A minibinder against a zinc finger protein from Actinomycetes

The target was a zinc finger protein from Actinomycetes, or possibly one domain of it: MDEILGQVLRNAVWERLDLLTELANEADAPSLLSVARSELPRLTEGWRALLAAHEPDEKGNCPECSGRWRQQKSPCSVWRAAYEHLVAGGLAPRPARHLRSAPVTPPVTRSRRGMVMRAH

The starting design was a minibinder of 64 residues: SDIIKKTVRKYAKPFGLSEKEADEIIEEVEERVKKYLNGIDDKVIKIKTQDAALDILLEKAKKQ

Structure prediction before any mutation:
């Protein structure tokens, strides 16, 4: 069944990504080296294959993201994600407010639940 | 070994394989993976087991 195959492939890919993330965070150097030779080529070839399918056509559109009713100009969302995570991700700064711990007195009364901790 | 068996059974289950079929796949996977068991992180063993198990399972699905 195509649905069963799709489920198995999706679960396997997500589990592989989780395992690699955990290894990158937790594993000792021998374990990291043992997977790097197999897993780095898999990741790079995977991104290459994905991006090739999203290469701009002669009109500058992404053929995979374009449909019968819509043309998607390149770079498409897949190319933007690739740049974000493969190139810019290691250099992307976090907003400075994570470092902002200035001592301030809380506002006196006013506030309603003006705490910015609102869940959406 | 216990990691290998659990991983193989997890991936075999959606294919509807019998316990006997799963056990045969486990035996093949254990042979392929045993060279990686020397002091390595369990997550590496899971990766190698996933590779071997899916290789066998997807090949069987094509031939059916």
């Amino acid at each position: 069944m195509d649905e069963i195959l799709g489920q198995v492939l999706r679960n396997a890919v997500w589990e592989r990504l989780d395992l690699l993330t955990e290894l990158a965070n937790e594993a000792d150097a021998p374990s990291l080296l043992s997977v790097a030779r197999s897993e780095l080529p898999r990741l790079t070839e995977g991104w290459r294959a994905l991006l090739a399918a999203h290469e701009p056509d002669e009109k500058g559109n992404c053929p995979e993201c374009s449909g019968r009713w819509r043309q998607q100009k390149s770079p498409c969302s897949v190319w933007r994600a690739a740049y974000e995570h493969l190139v810019a991700g290691g250099l992307a700064p976090r907003p400075a407010r994570h470092l902002r711990s200035a001592p301030v007195t809380p506002p006196v009364t006013r506030s309603r639940r003006g705490m910015v901790m609102r869940a959406h | 070994s216990d990691i290998i068996k659990k991983t193989v059974r997890k991936y075999a289950k959606p294919f509807g394989l019998s316990e006997k079929e799963a056990d045969e796949i486990i035996e093949e996977v254990e042979e392929r993976v045993k060279k990686y068991l020397n002091g390595i992180d369990d997550k590496v063993i899971k990766i190698k087991t996933q590779d071997a198990a899916l290789d066998i399972l997807l090949e069987k699905a094509k031939k059916q």

The site was largely helical and mixed nonpolar target residues (V8, A12, L19, L23, V35) with charged ones (E15, R16, E22, E26, E39, R42). The binder met it with its first helix, its third helix and the loop leading into the third. Each candidate was made from the best design so far, called the parent sequence, and compared with it. Every structure, and every gain, loss or lack of change, was a computational estimate rather than a measurement.

The first candidate carried I47→Y in the binder's third helix, where isoleucine lay against target R16 and L19 and hydrogen-bonded to R16 through its backbone. It ranked far worse. No reliable binding arrangement emerged, and one plausible reading was that the aromatic ring was too large for the space.

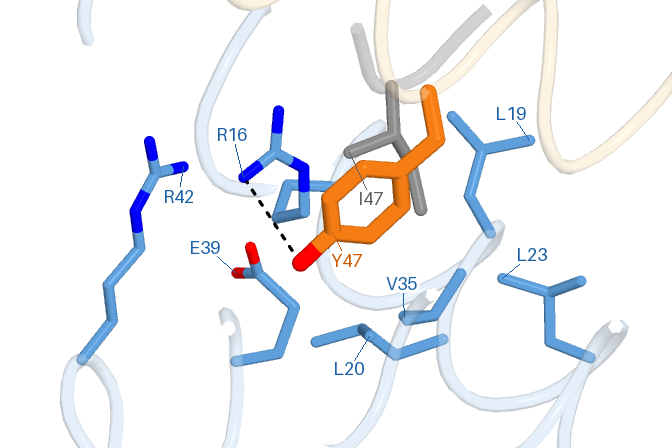
Binder mutation I47→Y, with the old side chain in gray, the new one in orange and target residues, including R16, L19 and L20, in blue. These views use one predicted model apiece and draw its polar contacts as dashes; a bond that most other predictions lack is treated as absent in the text.

Q50→N shortened a third-helix glutamine that touched target A12 and hydrogen-bonded to its backbone and to R16. The mutation was computed to be strongly unfavorable, and the binder could not be placed with confidence. Asparagine kept the amide but probably lacked the reach to serve both partners.

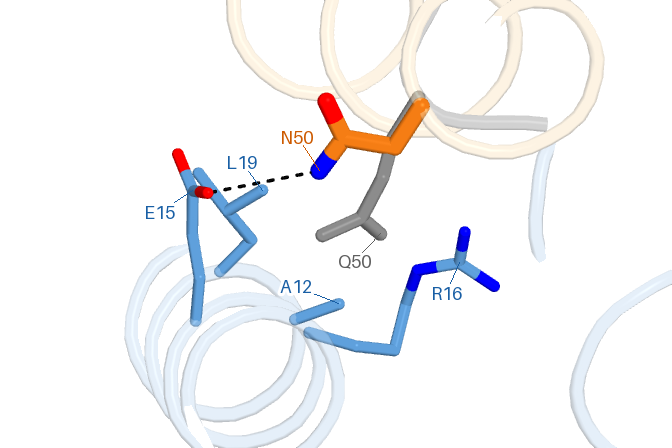
Binder mutation Q50→N beside target A12, E15, R16 and L19.

One turn farther along, L54→D replaced a leucine that only grazed target V8 and A12. This candidate was a poorer predicted binder, with no dependable model of the complex. A carboxylate may have been costly to strip of water beside those nonpolar residues.

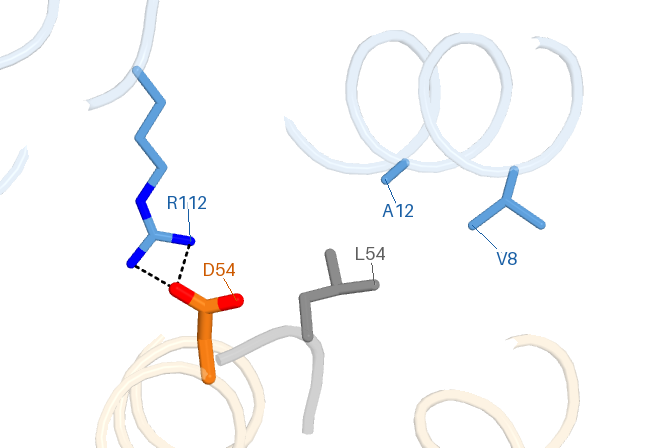
Binder mutation L54→D with target V8, A12 and R112.

Near the start of the third helix, K43→I removed a lysine that rested on target L19, E22 and L23 and formed a salt bridge with E26. The candidate ranked worse, and its position on the target was uncertain. Isoleucine offered hydrocarbon for the leucines but no charge for the glutamates, a likely source of the loss.

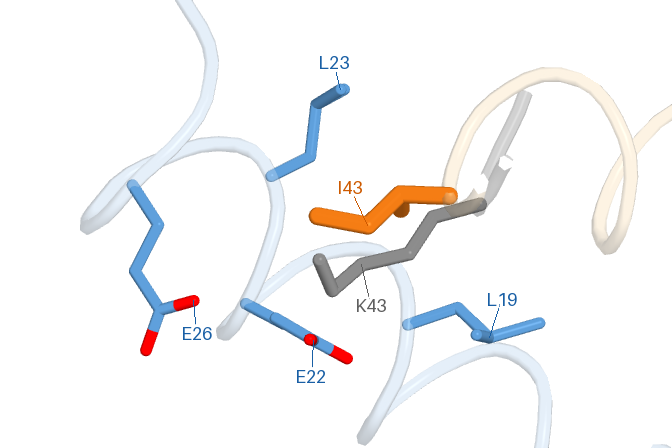
Binder mutation K43→I among target L19, E22, L23 and E26.

F15→L and D51→E were made together. Binder F15, in the first helix, touched target V8, while D51, in the third, formed salt bridges with target R16 and R42 close to the like-charged E39. The pair was predicted to bind more weakly. No trustworthy complex was obtained, and the two effects could not be separated.

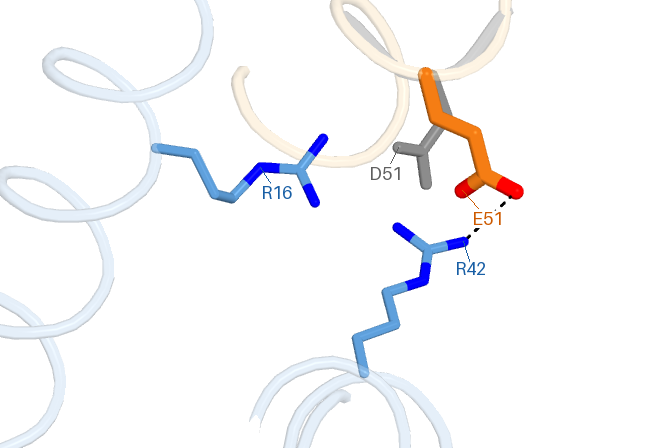
Binder mutation D51→E with target R16 and R42.

In the loop, I40→Y changed an isoleucine that leaned on target S31. This was computed to be favorable, and the candidate became the parent sequence. The tyrosine lay against target P30 and S34 instead, suggesting that its broad ring covered more of that helix surface.

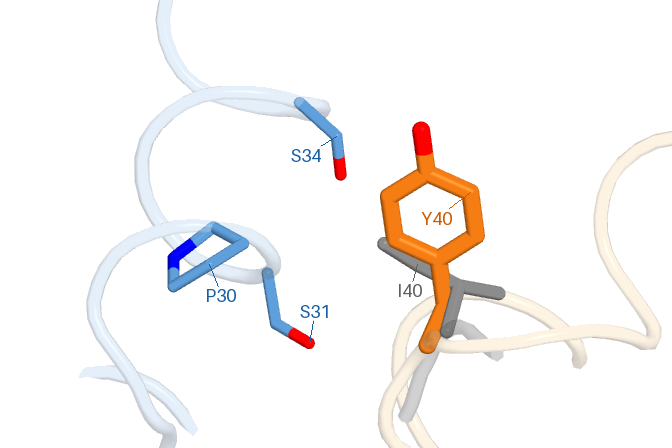
Binder mutation I40→Y near target P30, S31 and S34.

The next candidate combined Y11→F with Q50→Y. Binder Y11, in the first helix, touched target A12 and E15 and hydrogen-bonded to E15, while Q50 bonded to the target's A12 backbone and R16. The result was a far poorer predicted binder that could not be reliably positioned. The missing hydroxyl at 11, the added bulk at 50, or both could have been responsible.

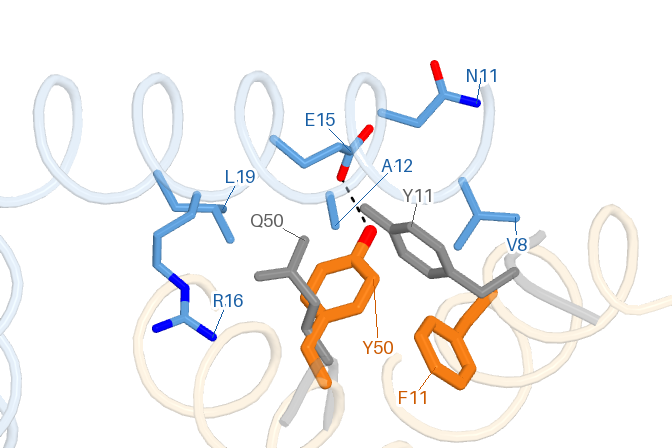
Binder mutations Y11→F and Q50→Y with target residues including A12, E15 and R16.

I45→V trimmed a third-helix residue that had no consistent contact with the target. The ranking was essentially unchanged, and the parent sequence kept its isoleucine. Valine also made no lasting contact, which probably explained the indifference.

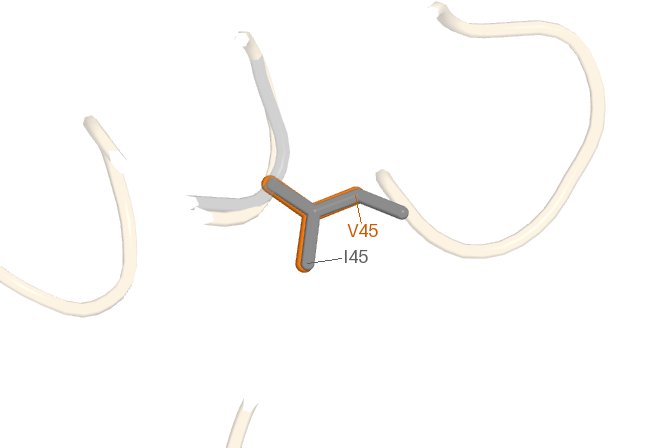
Binder mutation I45→V, with no target residue close enough to be drawn.

Y11→I exchanged the tyrosine that lay on target A12 and E15, and hydrogen-bonded to the latter, for a branched hydrocarbon. Predicted binding weakened. Isoleucine made no persistent contact with the target, presumably because it had neither the length nor the hydroxyl of tyrosine.

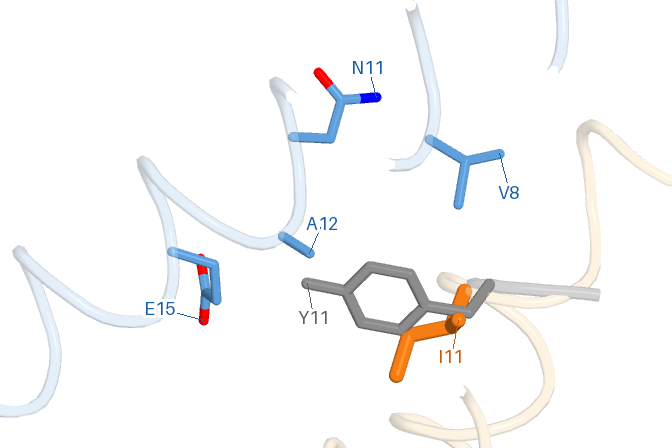
Binder mutation Y11→I beside target V8, N11, A12 and E15.

K43→R substituted another long, positive side chain for the lysine that spanned target L19, E22 and L23. The candidate was predicted to bind more tightly, and R43 joined Y40 in the parent sequence. Arginine kept those contacts, also lay against target E26, and formed salt bridges with both E22 and E26. Its wide guanidinium group appeared well suited to glutamates one helical turn apart.

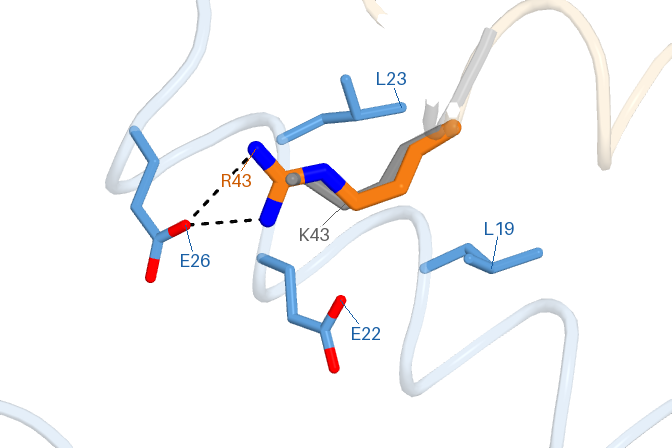
Binder mutation K43→R among target L19, E22, L23 and E26.

F15→L was then made alone, replacing the ring that touched target V8. Its computed effect was about neutral, and it was not retained. Leucine still met V8, and binder L58 gained a contact with target L9, so the aromatic ring seemed dispensable here.

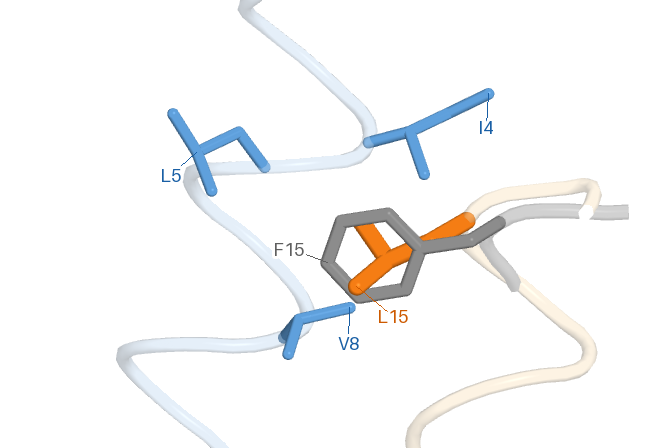
Binder mutation F15→L near target I4, L5 and V8.

Q50→N was tried again, now alongside Y40 and R43, at the glutamine that linked target A12 and R16. It ranked worse than the parent sequence. Asparagine hydrogen-bonded to target E15 in place of those partners, while binder Y11 picked up target V8 and binder Y40 picked up target S31. These additions apparently did not make up for the shorter reach.

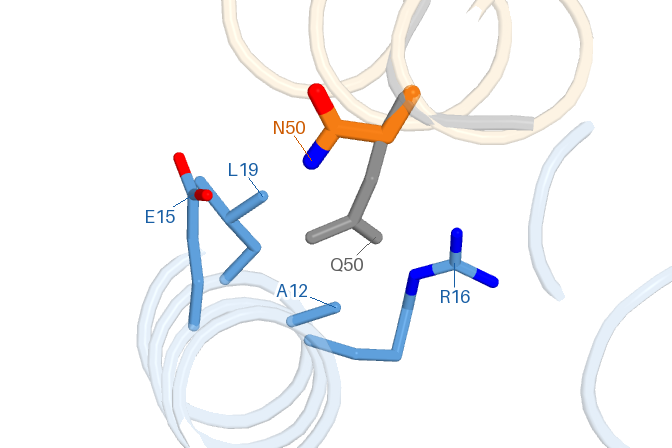
Binder mutation Q50→N with target A12, E15, R16 and L19.

Another candidate joined F15→L, at the contact with target V8, to D51→S, at the salt bridges with target R16 and R42. The combination was computed to be unfavorable. Serine kept only a hydrogen bond to R16, although leucine touched target L5 and V8. Elsewhere, binder Y40 reached target S31, and binder I47 gained a contact with L20 and a backbone hydrogen bond to R16. Since F15→L alone had been neutral in the same parent sequence, the lost salt bridges were the likely cause.

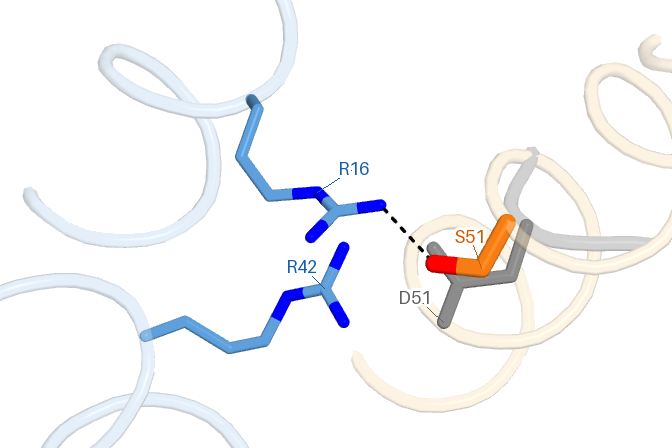
Binder mutation D51→S beside target R16 and R42.

I47→W and Q50→E together enlarged the residue lying on target R16 and L19 and put a charge on the one bonded to the A12 backbone and R16. This candidate was predicted to bind far more weakly, and no convincing complex emerged. Tryptophan may have been too bulky, and glutamate could not ordinarily donate a hydrogen bond to a backbone carbonyl, but neither effect was isolated.

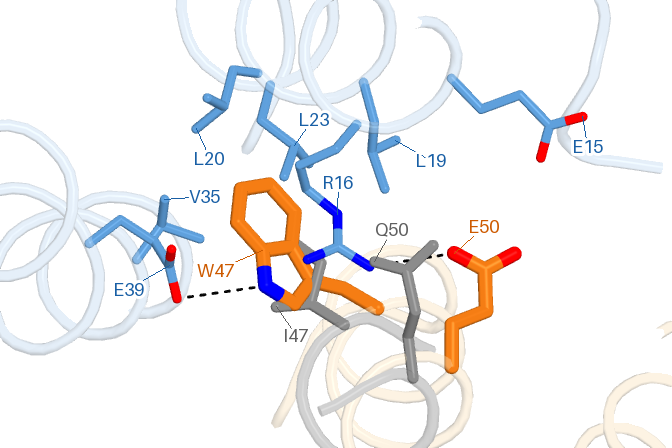
Binder mutations I47→W and Q50→E with target residues including E15, R16, L19 and L20.

D41→N was paired with R43→K. Binder D41, in the loop, touched target L23 and made a backbone hydrogen bond to S31, while R43 bridged target E22 and E26. The pair ranked worse. Asparagine preserved the loop contacts and also touched and hydrogen-bonded to E26, whereas lysine kept a salt bridge only with E26. Undoing the earlier arginine gain was a plausible explanation, leaving the effect of D41→N itself unknown.

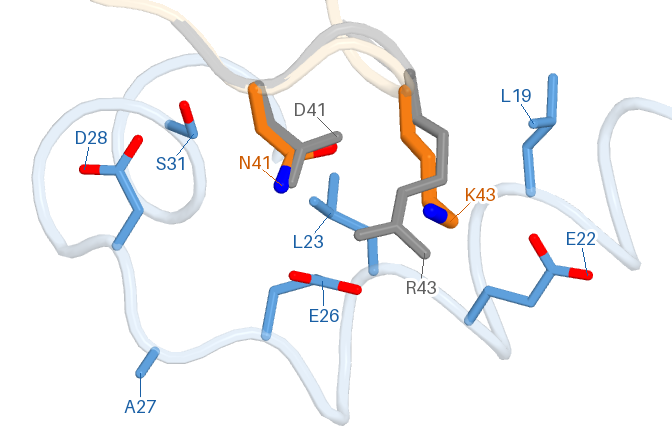
Binder mutations D41→N and R43→K with target residues including E22, L23, E26 and S31.

F15→L, at the contact with target V8, was also combined with L57→I, at a third-helix position with no regular target contact. This candidate was a better predicted binder, and both mutations were kept. Binder L15 touched target L5 and V8, while I57 still made no consistent contact. Binder I47 gained target L20, and binder L58 gained target L9. Meanwhile, binder P14 left target V8, and binder K48 and Q50 lost their hydrogen bonds to target S38 and the A12 backbone, respectively. Because F15→L alone had been neutral, L57→I seemed to matter, alone or in combination, but the contacts did not show how.

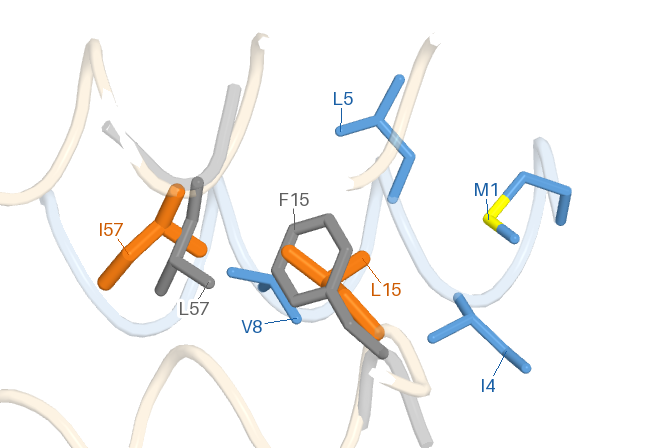
Binder mutations F15→L and L57→I near target M1, I4, L5 and V8.

The best design carried F15→L, I40→Y, K43→R and L57→I, ranked far better than the start, and had a confidently predicted interface. Its sequence was: SDIIKKTVRKYAKPLGLSEKEADEIIEEVEERVKKYLNGYDDRVIKIKTQDAALDIILEKAKKQ

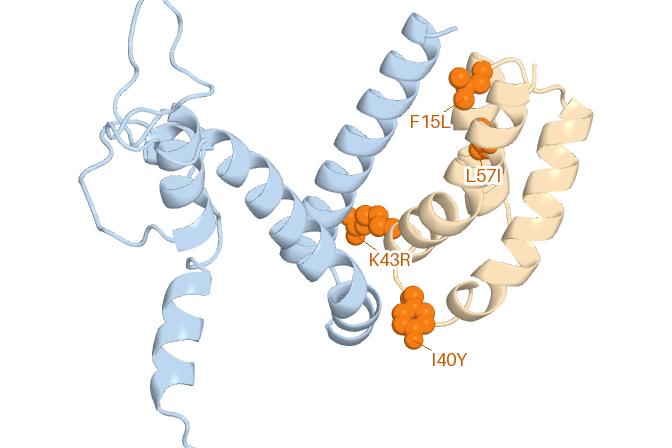
The final complex, with the target in pale blue, the binder in pale orange and the side chains that differ from the start as orange spheres.

Overall, the predictions favored a binder whose third helix matched both the nonpolar and the charged parts of the site. Around target R16, they favored isoleucine at binder position 47 against L19 and L20, glutamine at 50 for hydrogen bonding, and aspartate at 51 to pair with R16 and R42. Arginine at 43 suited target E22 and E26 while lying across L19 and L23. Binder D41, V44, K46 and L58 supplied further contacts, although none was varied alone. Toward the edges, the predictions preferred tyrosine at 40 against target P30 and S34 and tyrosine at 11, which joined binder K10 in engaging target E15. Either leucine or phenylalanine at 15 served target V8. The changes to avoid were shortening Q50, replacing Y11 or the positive residue at 43 with isoleucine, and placing aspartate at 54. Large aromatic rings at 47 and loss of the charge at 51 also appeared unfavorable, though that evidence rested partly or wholly on paired mutations.